# Mutating a minibinder against LptC

The binder covers an exposed strand edge and the neighbouring, largely hydrophobic sheet face of LptC, the periplasmic protein of the LPS export ABC transporter from a Cloacimonadota bacterium. The starting design, a 74-residue minibinder, pairs its second strand with that edge and lays a long helix across the face.

Target sequence: MKKVFLLILLLFSIIYCQRDQESKKKDEITLAPREGAEQFVLVDTKGNKKNWVLKAERANNYDDSIKIYDVIVEFYDSKGIYNSTLTSDSGVVYSVSGDMSATGHVKVTSKDSTILKTDYLDWNNKRKKIVTEDFVEITKKHSIITGKGMESDPNLEHIEIKKDFHAISRDIKED

Starting binder: MEEVRLPGSEEVELGDHRFTVYYSRVTMYPSPRRPGPSPEEPAVLLRLLARLFHYSLREFMSALSAALEEAEEE

In silico complex, binder last:
Amino acid sequence: MKKVFLLILLLFSIIYCQRDQESKKKDEITLAPREGAEQFVLVDTKGNKKNWVLKAERANNYDDSIKIYDVIVEFYDSKGIYNSTLTSDSGVVYSVSGDMSATGHVKVTSKDSTILKTDYLDWNNKRKKIVTEDFVEITKKHSIITGKGMESDPNLEHIEIKKDFHAISRDIKED
Amino acid sequence: MEEVRLPGSEEVELGDHRFTVYYSRVTMYPSPRRPGPSPEEPAVLLRLLARLFHYSLREFMSALSAALEEAEEE
Repeated sequence: MKKVFLLILLLFSIIYCQRDQESKKKDEITLAPREGAEQFVLVDTKGNKKNWVLKAERANNYDDSIKIYDVIVEFYDSKGIYNSTLTSDSGVVYSVSGDMSATGHVKVTSKDSTILKTDYLDWNNKRKKIVTEDFVEITKKHSIITGKGMESDPNLEHIEIKKDFHAISRDIKED
Repeated sequence: MEEVRLPGSEEVELGDHRFTVYYSRVTMYPSPRRPGPSPEEPAVLLRLLARLFHYSLREFMSALSAALEEAEEE
């Protein structure tokens, strides 16, 4: 028993030292981007119609992801008509999965003046699902919906507020 | 080892989509383990962004718009 116990302790020490050294080395390499762009605008056009426009103050291309900062996304429908705008402090897209997230002062404004605000939105590309665990506020013409956590289903038929659901009716009328 | 490109614009075609990018600066950070893109190749980052955002961003924004419309019905 003593020999087995000593071997286990020794193995833990060796593994810990190796992991710590390897981790520091990988962190240094992965923290350096391959390239970066500043003050960029990327426009997607199909058949002379805008599909979307991405604007950002900066983008950094890493080995497995691209991080973007001070993000504005304008989205257009299949007829090239404006649909919605997303803004955030930052975003990331993962190169293999296509997963994306928007982080910090996330605001989505639709053409019908609906406004979503949250700190974080995640896009699961395999499941085609929007998720957040953070506070969400959805402001509509006649209502304000709040809660903690939000999830869409894969077919986008339903939106679910996970906790602390609260809905306030409002009536914006002029006398 | 960093290389800098001055303000410019580039265009990339993927299928029936045309991606146009405008930028004030592109900086490349090659390393011994990860050679950067060649100076002759324009904007590898921007081409990768176009591909990734073409497939994922459209679906994400469409899903987000649909979710907001569905919430209005409640």

All structures and outcomes here are computed, from predicted models judged at the interface, and none is measured. Each mutant is built on and compared with the reference, the best design so far. Mutations are always in the binder.

## The paired strand and the helix beside it

The first mutant combines V26P and L68V. Strand residue Val26 touches the target's Ala37, while Leu68, late in the helix, rests on target Val108, Thr114, Leu116 and Ile138. Computed binding goes down sharply. The model cannot place the binder with confidence, so there are no new contacts to interpret. Proline fits poorly in most strands and may contribute, but the mutations are not tested apart.

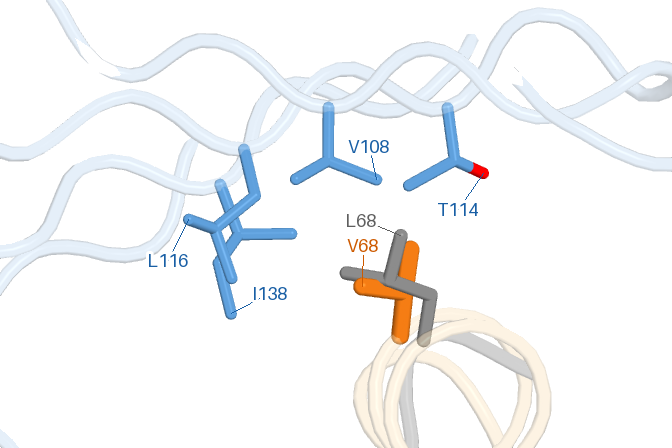
L68V near target Val108, Thr114, Leu116 and Ile138, with the old side chain gray, the new one orange and target residues blue, as in all close-ups. Here and below, any dashes link polar atoms that lie close in one sampled model; the text counts only contacts that most of the models share.

Next come R18I, L46I and E72L. Arg18 makes a backbone hydrogen bond with target Thr45, Leu46 grazes target Ala37 and Phe40, and Glu72 lies against target Lys140, near the like-charged Asp112. The set is predicted to be harmless but brings no gain. Ile18 keeps the backbone bond, Ile46 has no steady partner, and Leu72 still meets Lys140. Strand pairing uses main-chain atoms, which probably explains the tolerance at position 18.

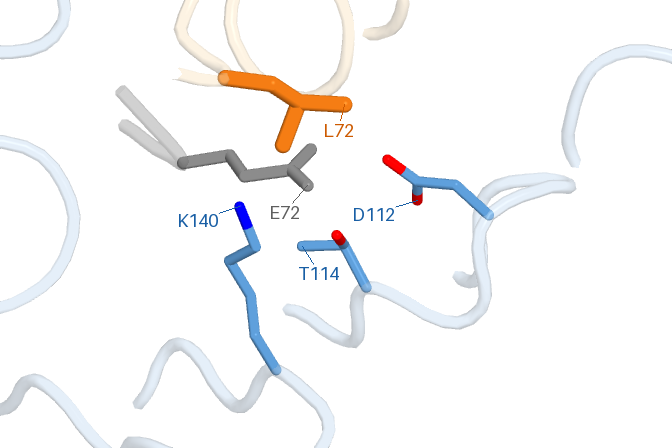
E72L with target Asp112, Thr114 and Lys140.

V21E, R33K and F60W alter strand, loop and helix. Val21 leans on target Leu42, Arg33 has no lasting contact, and Phe60 sits among target Leu86, Met100, Trp123 and Ile130. This mutant is expected to reduce affinity. Glu21 lies against target Phe40, Lys33 stays free, and Trp60 trades Met100 for Leu121. A carboxylate on a nonpolar surface and a larger ring in the pocket are both plausible costs.

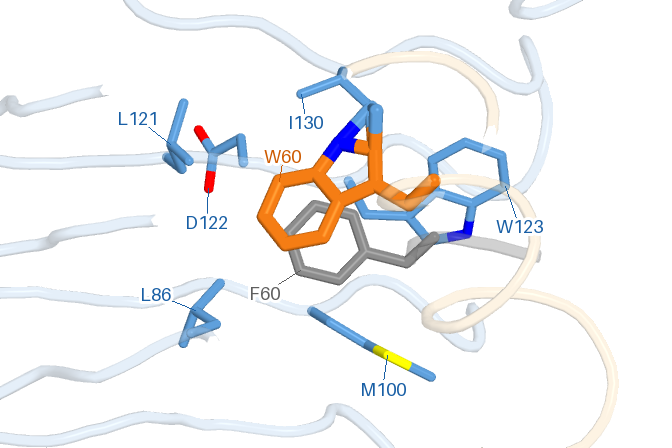
F60W among target Leu86, Met100, Leu121, Trp123 and Ile130.

## The binder's loops and the target's sheet face

R34E, V44R and M61R each change a charge. The binder's Arg34 forms a salt bridge with target Asp63 and a hydrogen bond to the backbone of target Ala32. Val44 only brushes target Glu35, and Met61 covers target Val73, Phe75 and Leu86. Computed binding goes down. Arg44 gains a salt bridge with Glu35, but Glu34 loses its hold and Arg61 retains only Phe75. The new ion pair apparently cannot offset the lost loop contacts and hydrophobic cover.

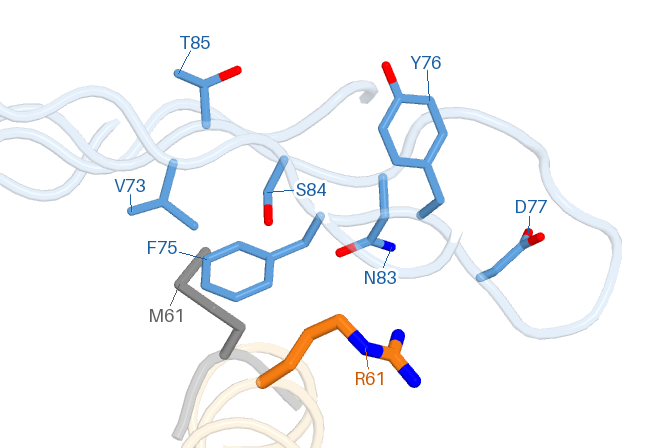
M61R beside target Val73, Phe75, Asp77 and Asn83.

Another mutant carries T20W, R34M and E70V. Thr20 pairs through its backbone with target Val43, binder Arg34 bridges to target Asp63, and Glu70 touches target Glu157 and His158. The combination is predicted to be harmful. Trp20 and Val70 keep their predecessors' contacts, whereas Met34 only skims the target. Both replacements of Arg34 remove the salt bridge, which suggests that its positive charge is useful, though neither comes alone.

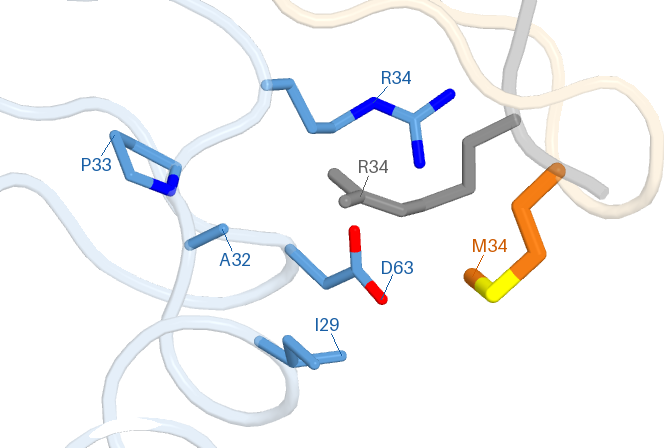
R34M near target Ala32, Pro33, Arg34 and Asp63.

Y23D, L64V and A71N follow. Tyr23 lies on target Phe40, Leu64 reaches target Val108, Leu121 and Ile130, and Ala71 sits at the fringe of target Ile138 and Lys140. Predicted affinity falls steeply. Asp23 hardly meets Phe40, Val64 no longer reaches Leu121, and Asn71 picks up contact with Lys140. Binder Ser24 also loses its hydrogen bonds to target Glu38, so thinner packing and a loosened strand may share the blame.

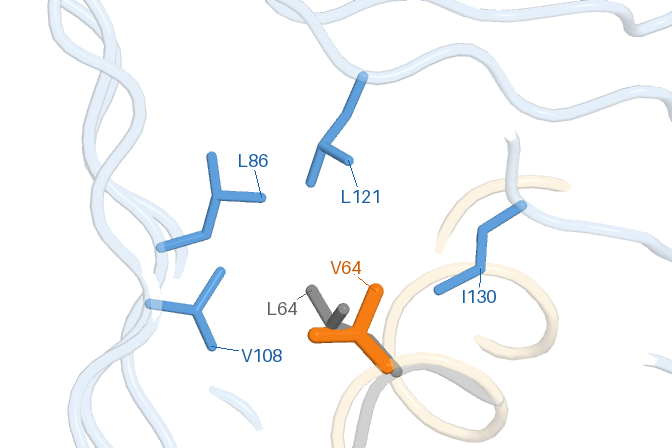
L64V with target Leu86, Val108, Leu121 and Ile130.

In the mutant with Y22A and R33L, the old Tyr22 both pairs with and packs against target Val41, while Arg33 has no stable partner. Computed binding is essentially unchanged. Ala22 preserves the backbone hydrogen bond, and Leu33 remains unengaged. The tyrosine ring therefore seems dispensable as long as the main chain stays in place.

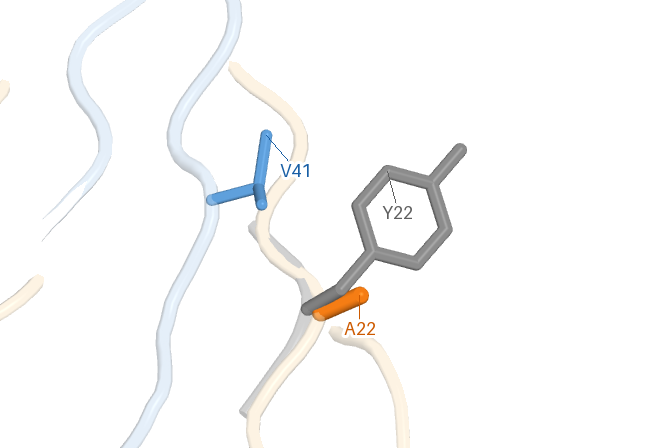
Y22A opposite target Val41.

## The region around target Glu35

T27E, Y29K and L45V converge on one end of the target strand. Thr27 pairs with target Gly36, and Tyr29 lies along target Pro33, Arg34 and Glu35. Leu45 spreads over target Glu35, Gly36, Ala37, Ala59, Asn61 and Ile66. The changes are expected to reduce affinity. Glu27 bridges to target Arg58 but approaches the like-charged Glu38, Lys29 keeps only its backbone bond, and Val45 covers less surface. The binder's Arg34 also loses its bridge to Asp63. Lost aromatic packing and charge repulsion are possible causes, neither isolated.

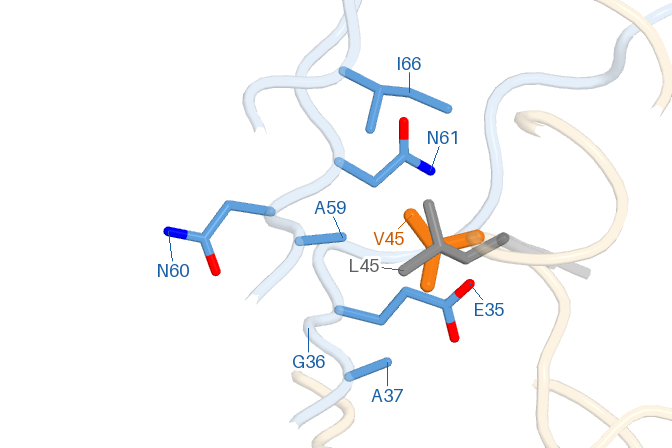
L45V among target Glu35, Gly36, Ala37, Ala59, Asn61 and Ile66.

L45A, A67V and A71F redistribute bulk along the helix. Leu45 fills the patch between target Glu35 and Ile66, Ala67 just reaches target Ile159, and Ala71 is in slight contact with target Ile138, Lys140, Ile145 and Ile159. Together they are predicted to be neutral. Ala45 holds on to Glu35 and Asn61, Val67 settles on Ile159, and Phe71 packs against the residues that alanine grazed. Either position 45 needs little bulk, or gains at the far end balance its loss.

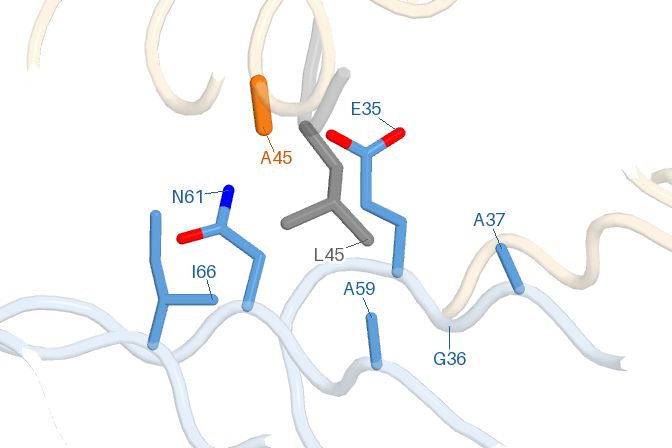
L45A with target Glu35, Gly36, Ala37, Ala59, Asn61 and Ile66.

V26P and T27E return, now with S62E. Val26 contacts target Ala37, Thr27 pairs with target Gly36, and Ser62 touches target Phe75. Computed binding drops. Glu62 stays on Phe75, but Pro26 and Glu27 let go of the target, and the flanking binder residues Arg25 and Tyr29 lose their backbone bonds. Proline lacks an amide hydrogen and restricts the main chain, so it may distort this stretch, consistent with both mutants that contain it.

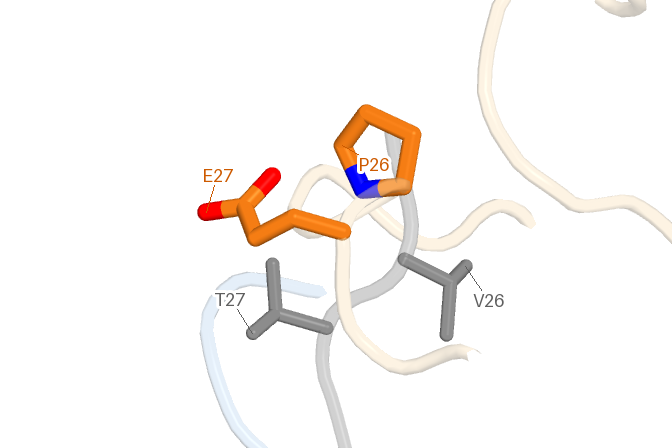
V26P and T27E, with the old binder laid onto the new pose and no target residue close enough to draw.

## The aromatic patch and the strand's other end

D16T, R25I and F60Y are tested together. Asp16 forms a salt bridge with target Lys46, Arg25 pairs with and rests on target Glu38, and Phe60 occupies the pocket beside target Trp123. The mutant is predicted to be very harmful. Thr16 gives up the bridge, Ile25 keeps the Glu38 contacts, and Tyr60 loses target Leu86. The missing ion pair could matter, as could a hydroxyl pushed into nonpolar surroundings.

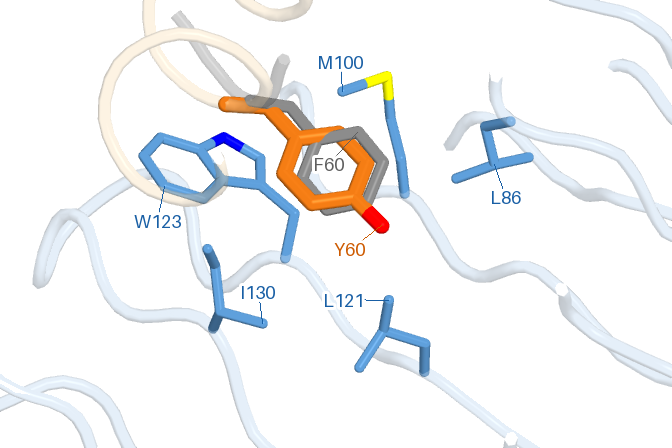
F60Y among target Leu86, Met100, Leu121, Trp123 and Ile130.

F19Y, L45V and L57M are all conservative substitutions. Phe19 touches target Leu42, Asp44 and Trp52, Leu45 occupies its patch by target Glu35, and Leu57 meets target Trp52 and Val73. Computed binding goes up, and this mutant becomes the reference, with all three mutations carried forward. Tyr19 and Met57 keep the same partners, while Val45 releases Gly36 and Ala37. Elsewhere, binder Tyr29 gains a hydrogen bond to target Arg58, and binder Ala43 gains one to target Glu35. A subtly better fit is plausible, but the contacts single out no mutation, and L45V also appears in an earlier mutant that fares worse.

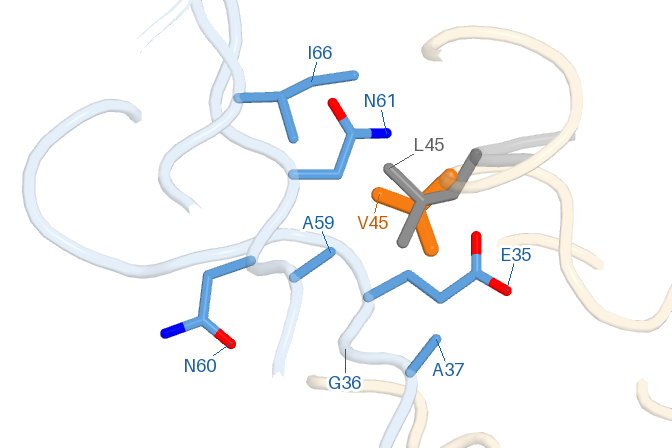
L45V beside target Glu35, Ala59, Asn61 and Ile66.

On this reference, L52F and S56K enlarge neighbouring helix residues. Leu52 contacts target Ile66, Val93 and Ser95, and Ser56 lies against target Met100. The pair is expected to reduce affinity greatly. Phe52 retains only Val93, Lys56 extends to target Asn125, and the bond from binder Ala43 to Glu35 disappears. The larger side chains may keep the helix from seating as before.

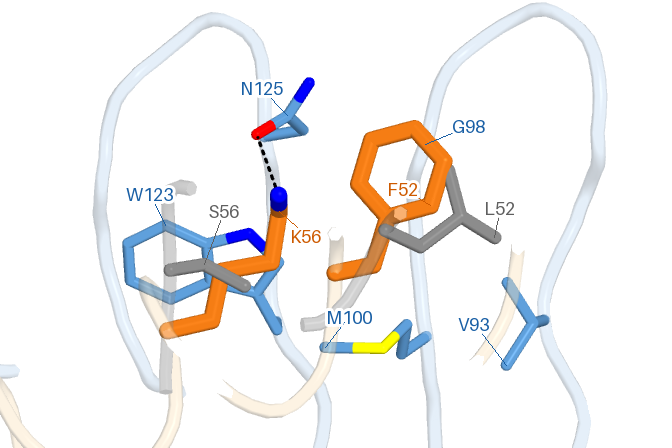
S56K and L52F near target Val93, Gly98, Met100, Trp123 and Asn125, with the old binder laid onto the new pose.

S31E comes with M57Q. Loop residue Ser31 has no steady contact, while Met57 rests on target Trp52 and Val73. Computed binding goes down by a wide margin. Glu31 remains free. Gln57 hydrogen-bonds to target Asn51 and touches Trp52 and Phe75 but leaves Val73, and binder Arg58 loses its own contacts with Asn51 and Phe75. An amide probably suits this site less well than leucine or methionine does.

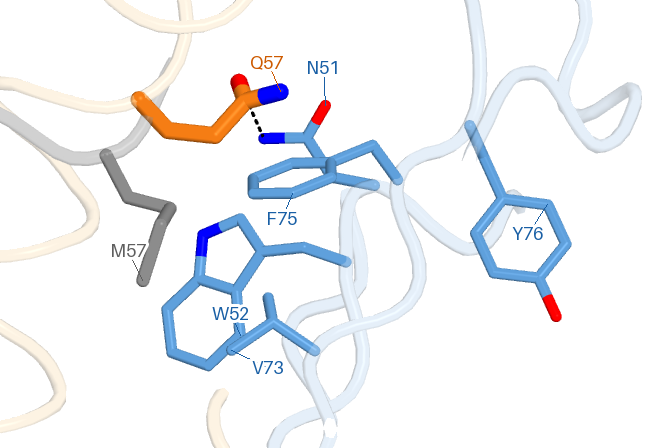
M57Q with target Asn51, Trp52, Val73 and Phe75.

D16N and F60W revisit Asp16, the partner of target Lys46, and Phe60, which packs on target Leu86, Met100, Trp123 and Ile130. A large loss of affinity is predicted. Asn16 adds a backbone bond with target Gly47 but forfeits the salt bridge, and Trp60 slips off Leu86. Every mutant that alters either position fares worse, hinting that aspartate and phenylalanine suit them, although their separate effects are unknown.

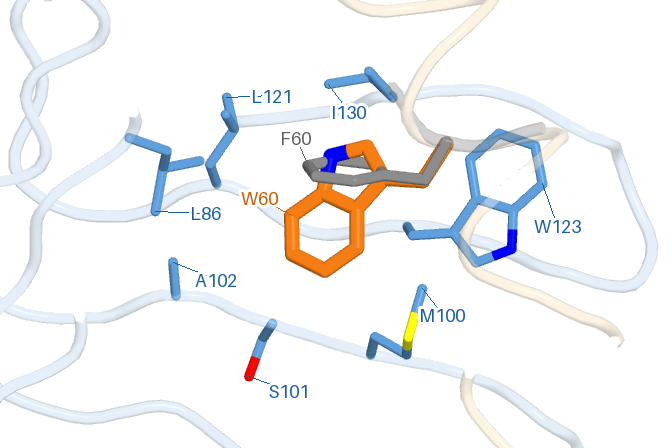
F60W with target Leu86, Met100, Leu121, Trp123 and Ile130.

## The two ends of the helix

L48R and L68V lie far apart on the helix. Leu48 touches target Ile66, while Leu68 packs on target Val108, Thr114 and Leu116. The mutant is expected to enhance affinity and becomes the reference. The binder shifts its pose: Arg48 forms a salt bridge with target Glu35, despite lying near the target's Arg34, and Val68 now meets target Asp77 and Asn155. The new ion pair may favor this placement. L68V also belongs to the mutant that has no reliable pose, so its effect seems to depend on context.

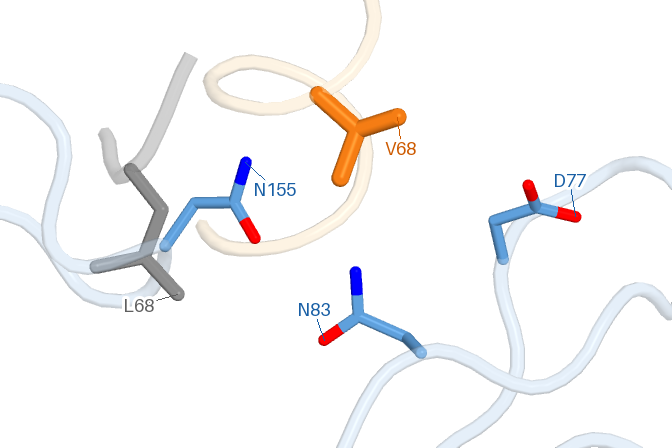
L68V near target Asp77, Asn83 and Asn155, with the old binder laid onto the new pose.

## The interface as a whole

This last reference is the best design overall, carrying F19Y, L45V, L48R, L57M and L68V. Its interface is confidently modelled, and its predicted binding is far better than that of the start.

Final binder: MEEVRLPGSEEVELGDHRYTVYYSRVTMYPSPRRPGPSPEEPAVVLRRLARLFHYSMREFMSALSAAVEEAEEE

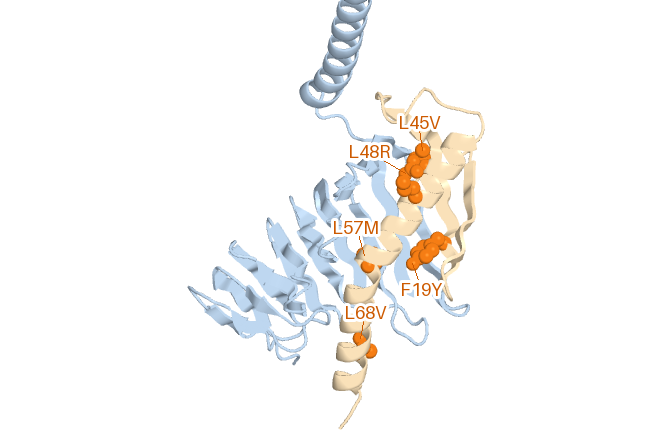
The final complex, with the target pale blue, the binder pale orange and side chains that differ from the start as orange spheres.

The predictions favor a continuous binder strand, from about position 16 to 29, paired with target Arg34 through Gly47. Side chains at 18 and 22 seem free to vary. Target Phe40, Leu42 and Trp52 are well served by an aromatic residue at 19, valine at 21 and phenylalanine at 53.

Along the helix, the models favor nonpolar side chains of moderate size: leucine at 52 on target Ile66, methionine at 57 and 61 against target Trp52 and Phe75, phenylalanine at 60 by target Met100 and Trp123, and leucine at 64. Position 45 can be small. Complementary charges line the rim, with binder Arg34 facing target Asp63, Arg48 facing Glu35, Glu59 facing Lys128 and Glu72 facing Lys79. Aspartate is also preferred at 16, beside target Lys46, though the final pose lacks that salt bridge.

The predictions disfavor proline in the paired strand, polar or charged replacements at 21, 23, 57 and 61, larger rings at 60, and added bulk at 52 and 56 together. Since every mutant combines changes, each of these preferences remains an inference.